Our target was 2-aminoethanethiol dioxygenase from hard ticks (Ixodidae).

Target sequence: MSIFIIRRGERIPLHDHPGMFGVLKVLHGSGTLCSYSAVRPQASCDDDTVLEAQRHPDVAVAPNSAPCCLTPTERNFHEIRALEGPLAFLDILAPPYDGVERDCHYYSAVADGEAVRLRRVDPPRDFWCDSAPYRGPPIGPLLPPTQ

Starting minibinder sequence: RRRPPSERRRRPLFDYPSDGSDEIQIKIARSSGGGEPLPSNVDPIPLDESRMSPEEFFRSALEFLQGFTPEDSTDERLSRVAEYIREFIREHIQ

This is the structural model for those sequences.
Amino acid sequence: MSIFIIRRGERIPLHDHPGMFGVLKVLHGSGTLCSYSAVRPQASCDDDTVLEAQRHPDVAVAPNSAPCCLTPTERNFHEIRALEGPLAFLDILAPPYDGVERDCHYYSAVADGEAVRLRRVDPPRDFWCDSAPYRGPPIGPLLPPTQ
Amino acid sequence: RRRPPSERRRRPLFDYPSDGSDEIQIKIARSSGGGEPLPSNVDPIPLDESRMSPEEFFRSALEFLQGFTPEDSTDERLSRVAEYIREFIREHIQ
Repeated sequence: MSIFIIRRGERIPLHDHPGMFGVLKVLHGSGTLCSYSAVRPQASCDDDTVLEAQRHPDVAVAPNSAPCCLTPTERNFHEIRALEGPLAFLDILAPPYDGVERDCHYYSAVADGEAVRLRRVDPPRDFWCDSAPYRGPPIGPLLPPTQ
Repeated sequence: RRRPPSERRRRPLFDYPSDGSDEIQIKIARSSGGGEPLPSNVDPIPLDESRMSPEEFFRSALEFLQGFTPEDSTDERLSRVAEYIREFIREHIQ
């Protein structure tokens, strides 16, 4: 479980959550969630693999929005953008990335019309995350016991 | 905030505490202006002691979070989390 902050006008690039369930709840600011589902069950992807995918309608997100969900088969490729100010959200993934079978990969979407192809790309060289410890009110006791 | 040197390691977008602690990290994403390479994720969290499957945990977390609105303050504890995050942003992000 983490809290992500995206600076005004920036994004977390299109990436996947293989074999995961996820909940995203905005705590501050507003943004846009762009999400995709693979048309066929995913096999392991090579560096040059291209996946057929369905793009879902973009979702505007804000603190009063319902949580956004992803499953092992639906909406598990996404990109998140902050609008006019910083966007902060609580992000819960189960099971977590393991760096082996559940590793985070990045994609470029190539589309004309309704069909989309997701091409695996290297992580963007200008993208990174800084980390800071959370020193606020406890969150863990508010959620079910983690695995 | 100088552009850090490029490295071969990749910082994981989502890392998890290797000791299974409830420590929460604030992750500050940057998509322009340079940065350090993303390190790879290192340790999975085993599901060995919990009776709750990933899907059951997800549904329970979703149920809890669906009831939260920062302005409604029906759950004062989550509203205080949001308030802490607003202050964090004011101090460190702008």

Every structure and outcome here was computed, and none was measured in an assay.

The modeled complex suggested that S32R, L38I and F68H together left binding about unchanged. In the binder's loops, R32 made a backbone hydrogen bond with target D126, and I38 reached target W128 and C129. H68, however, gave up most of the phenylalanine's hold on target K25. These effects may have cancelled, and the starting design remained the current lead.

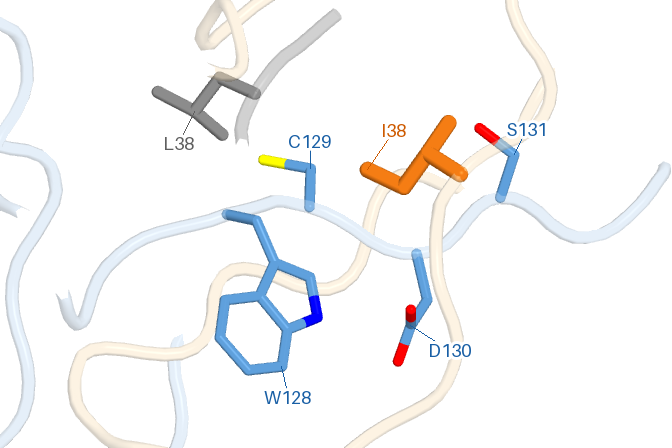
Edit L38I near target W128, C129, D130 and S131, with the old binder laid onto the new pose, the old side chain gray, the new orange and target residues blue. Dashes in these pictures mark polar contacts in a single prediction; the text follows the consensus of the predictions, so the two can differ.

Once L65A, Q66H, R77E and F88I were made, the predicted interaction was undermined. In the binder's first helix, L65 had rested against target V23, K25 and L90, whereas alanine reached only P67, which H66 also touched. In the second helix, E77 lost target L142, and I88 only grazed target I5. Shrinking two hydrophobic side chains plausibly left the interface underfilled.

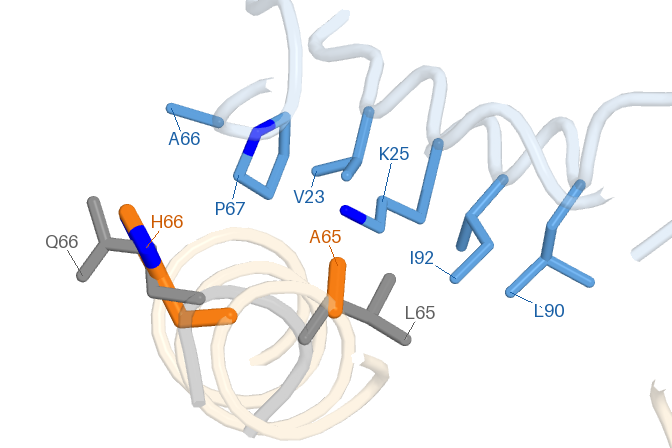
Edits L65A and Q66H beside target V23, K25, P67, L90 and I92.

The computed binding call for L13V, P54M, R77V and I93D was a loss. Binder loop residue L13 had nestled among target F4, I12, H15, C104 and F127; valine reached only F127 and C129. D93 largely let go of target I5, R7 and P86, perhaps because a carboxylate suited that partly greasy patch poorly. M54 and V77 found new partners, but the pose moved, blurring individual effects.

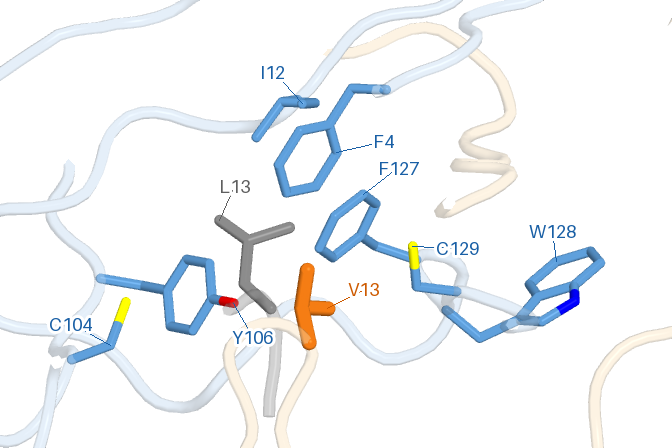
Edit L13V among target F4, I12, C104, F127 and C129.

The mutant carrying Y16R, A82S and F88M underperformed the current lead in predicted binding. The binder's Y16 ring had lain against target P96, and its F88 ring against target I5 and A132. Neither flexible replacement held a steady contact, which apparently outweighed a new hydrogen bond from S82 to the backbone of target L27.

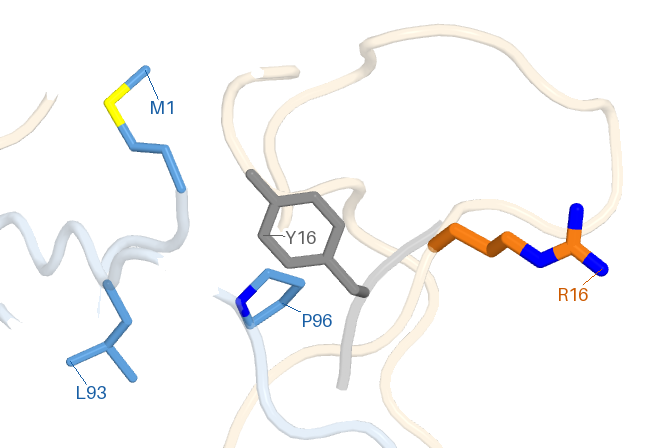
Edit Y16R with target M1, L93 and P96.

With L38Q, S50W, R80K and Y84G, the modeled complex seemed far more loosely bound. No reliable pose emerged, so only the old contacts could guide us. Binder Y84 had lain along target Y134 through P137 and hydrogen-bonded to the R135 backbone. Glycine removes that ring and tends to destabilize helices, making it a reasonable suspect, though the other edits may have contributed.

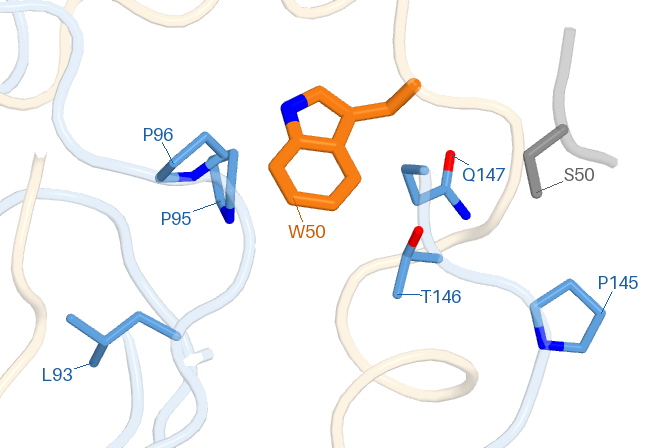
Edit S50W near target P95, P96, P145, T146 and Q147, with the mutant laid onto the earlier pose.

Next came K27Y, L62Y and R80W, which left predicted binding essentially unaffected. On the binder's strand, Y27 kept the backbone bonds to target I3 and I5 and added contact with S2 and C129. Y62 lost target V23, while W80 stayed on target P137. The pose shifted and binder L13 lost several partners, possibly offsetting any benefit.

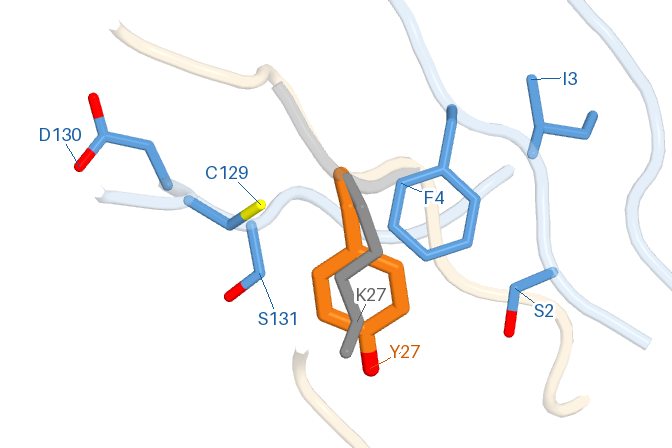
Edit K27Y beside target S2, F4, C129 and S131.

The modeled complex suggested that A29P, L47W and F57Y tightened binding. Proline, having no amide hydrogen, gave up the strand's bond to target I5, but its ring settled against target F4, I12 and F127. Binder loop position 47, previously almost free, now laid a tryptophan on target A94, P95 and P96. Y57 kept target I92, A94 and P144. Added hydrophobic burial probably helped, and this mutant became the current lead.

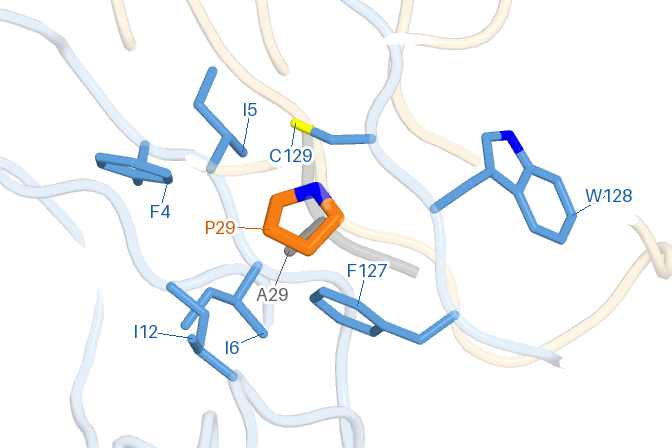
Edit A29P among target F4, I5, I12 and F127.

Once R11F, R30Q and I93V were made, the predicted interaction was preserved at about the current lead's level. Binder R30 had formed a salt bridge with target D130 while sitting near the positive target R7. Neutral glutamine hydrogen-bonded to both, plausibly trading away an attraction and a repulsion together. F11 gained target P123 and F127, while V93 retained only target I5. We kept the current lead.

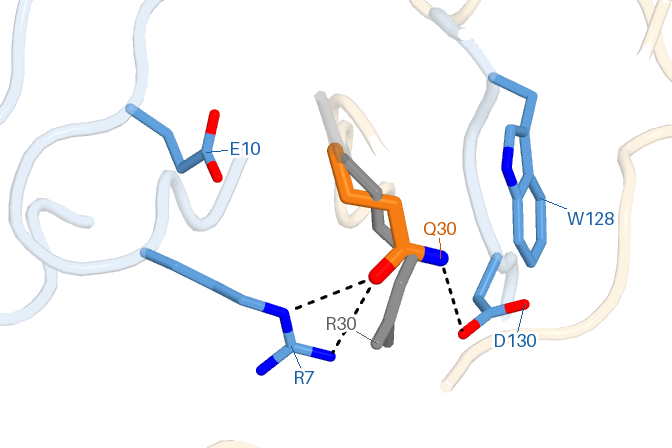
Edit R30Q with target R7, E10, W128 and D130.

For Y16N, P37D, E55A and Q94M, the computed call was weaker binding. Binder Y16 had hydrogen-bonded to the backbone of target Y97 and D98; the shorter asparagine merely touched D98. D37 lost the proline's contact with target P123 and P124. A55 still met target F21 and M94 reached target P86, but the pose shifted, and the loop losses may have dominated.

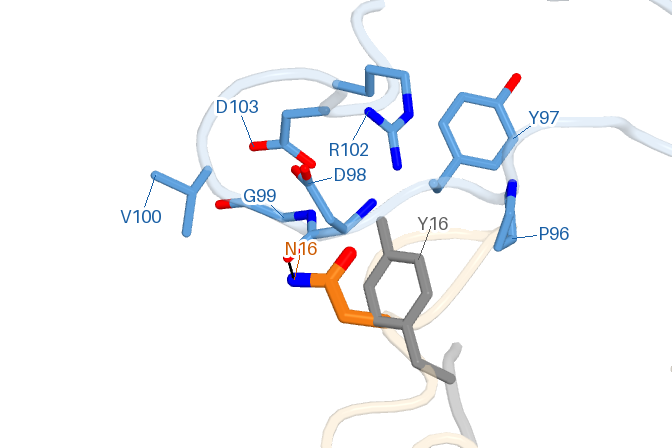
Edit Y16N near target P96, Y97 and D98.

Against the current lead, the mutant with I28W, L65M and R80F fell short in predicted binding. Yet binder W28 added contacts with target I5, S131 and A132, M65 extended to target P67 and I92, and F80 stayed on target P137. Those contacts did not explain the result. One clue was that binder P29 lost target F4 and I12, so the neighboring tryptophan may have disturbed the strand.

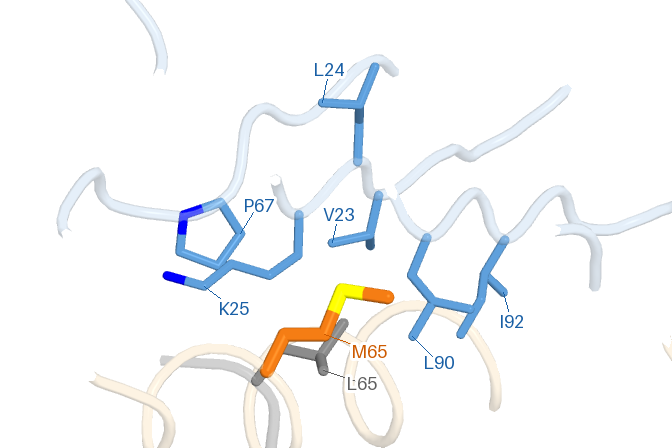
Edit L65M among target V23, K25, P67, L90 and I92.

With I24W, I26D and E55M, the modeled complex seemed less tightly bound. Binder I24 had fitted against target M1, S2, I3, Y134 and I139, and binder I26 against target I5 and Y134. Both replacements lost steady contact, the pose moved, and the strand's backbone bonds to target I3 disappeared. M55 kept target F21. Bulk and charge at these hydrophobic positions probably pried the strand's end loose.

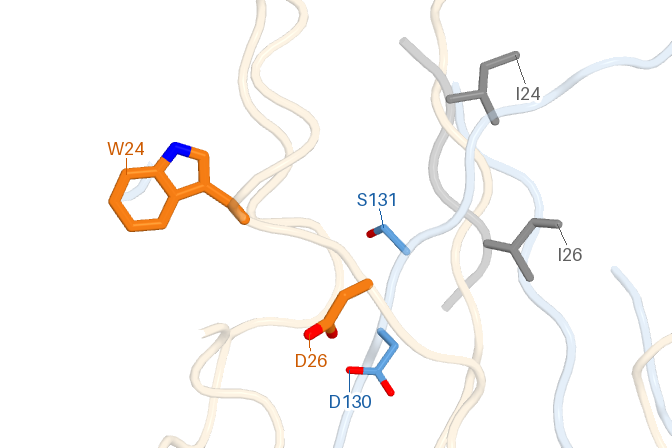
Edits I24W and I26D with target D130 and S131, the old binder laid onto the new pose.

We then examined Q25E, K27Y, S31F and L78F, which enhanced predicted binding. On the binder's strand, F31 exchanged serine's hydrogen bond to target E10 for packing against R11, P13, P124, D126 and F127. In the second helix, F78 reached target L27 and P63, where leucine had held nothing steadily. Y27 added target S131, and E25 kept its backbone bond. Since K27Y had already appeared in a tie, the phenylalanines were the likelier contributors, though neither was tested alone. This became the current lead.

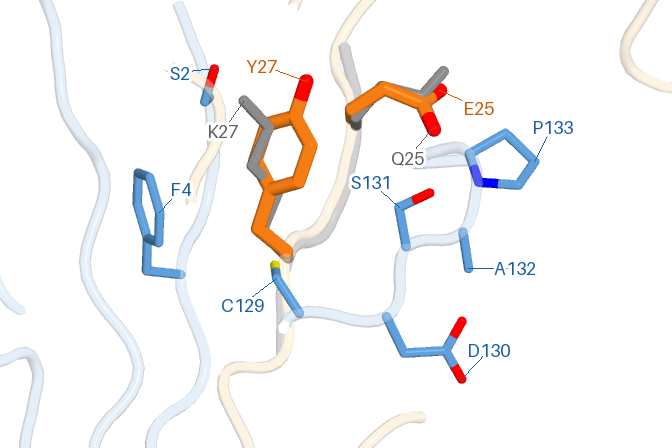
Edits K27Y and Q25E beside target S2, F4, C129, S131 and P133.

The modeled complex suggested that E25Q, P44S, F58A and F64Y made little difference to binding. Binder position 25 bonded to target I3 through its backbone either way, and S44 stayed on target D98. In the first helix, A58 lost target G22, V23 and C69, while Y64 spread along target I139 through L142, perhaps compensating. The current lead stood.

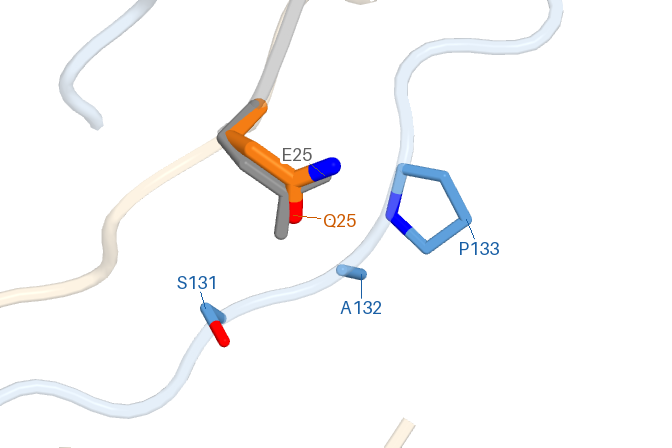
Edit E25Q near target S131, A132 and P133.

Once L13H, P70F and F78V were made, the predicted interaction was weakened. Binder position 13 now had no steady partner with either side chain. F70 swapped target P63 and N64 for K25 and L27, and V78 lost target L27 and P63. That fitted a need for a large side chain at 78, although the pose also shifted.

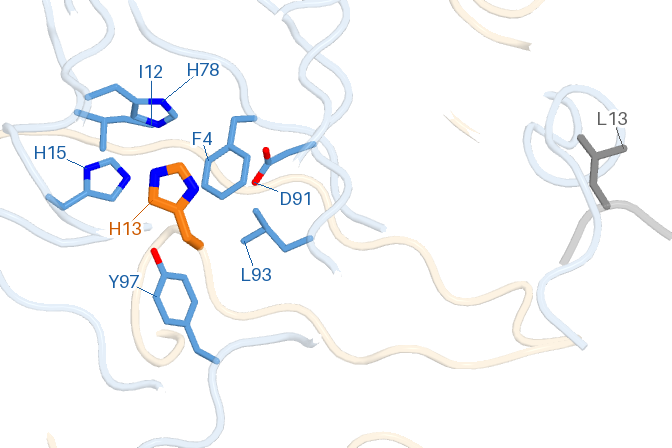
Edit L13H near target F4, I12, H15 and Y97, with the old binder laid onto the new pose.

The computed binding call for E23D, I26V and F88N was a loss. Binder position 23 had hardly engaged the target, and V26 kept all of isoleucine's partners. N88, however, lost target I5 and A132, making the missing ring the likeliest cause. Isoleucine and methionine had also failed to hold that patch, always alongside other edits.

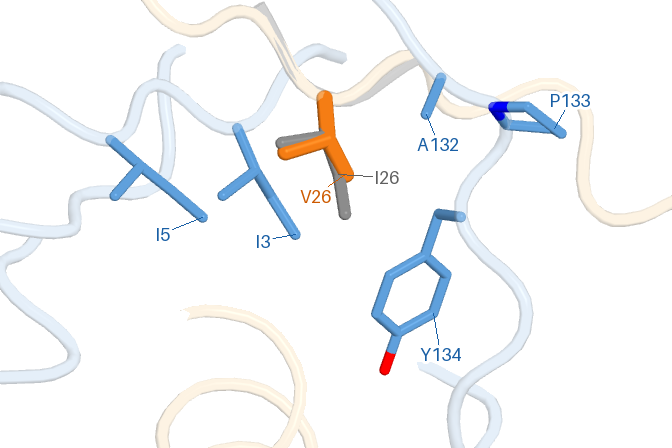
Edit I26V beside target I3, I5, A132 and Y134.

The best design overall carried A29P, L47W and F57Y, together with Q25E, K27Y, S31F and L78F. Its predicted binding was far better than the start's, and its interface was modeled with confidence.

Final sequence: RRRPPSERRRRPLFDYPSDGSDEIEIYIPRFSGGGEPLPSNVDPIPWDESRMSPEEYFRSALEFLQGFTPEDSTDERFSRVAEYIREFIREHIQ

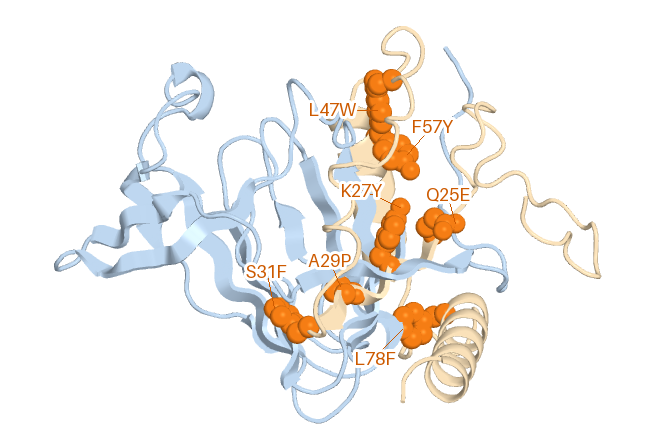
The whole final complex, with the target pale blue, the binder pale orange and side chains that differ from the start as orange spheres.

So what did this target want? The predictions favored a binder strand whose backbone paired with target I3 and I5 on one side and W128, D130 and A132 on the other. Along it, they favored branched hydrophobic residues at binder 24 and 26, with proline at 29 and phenylalanine at 31 against target F127. Binder 25, 27 and 30 seemed more tolerant.

Beyond the strand, they favored tryptophan at binder 47 near target A94, leucine at 65 against target V23 and L90, and aromatic rings at 78, 84 and 88, facing target L27, Y134 through P137, and I5 respectively. They argued against bulk at binder 24 or 28, charge at 26, and shrinking 65, 78, 84 or 88. Because edits always came in groups, each of these preferences remained an inference.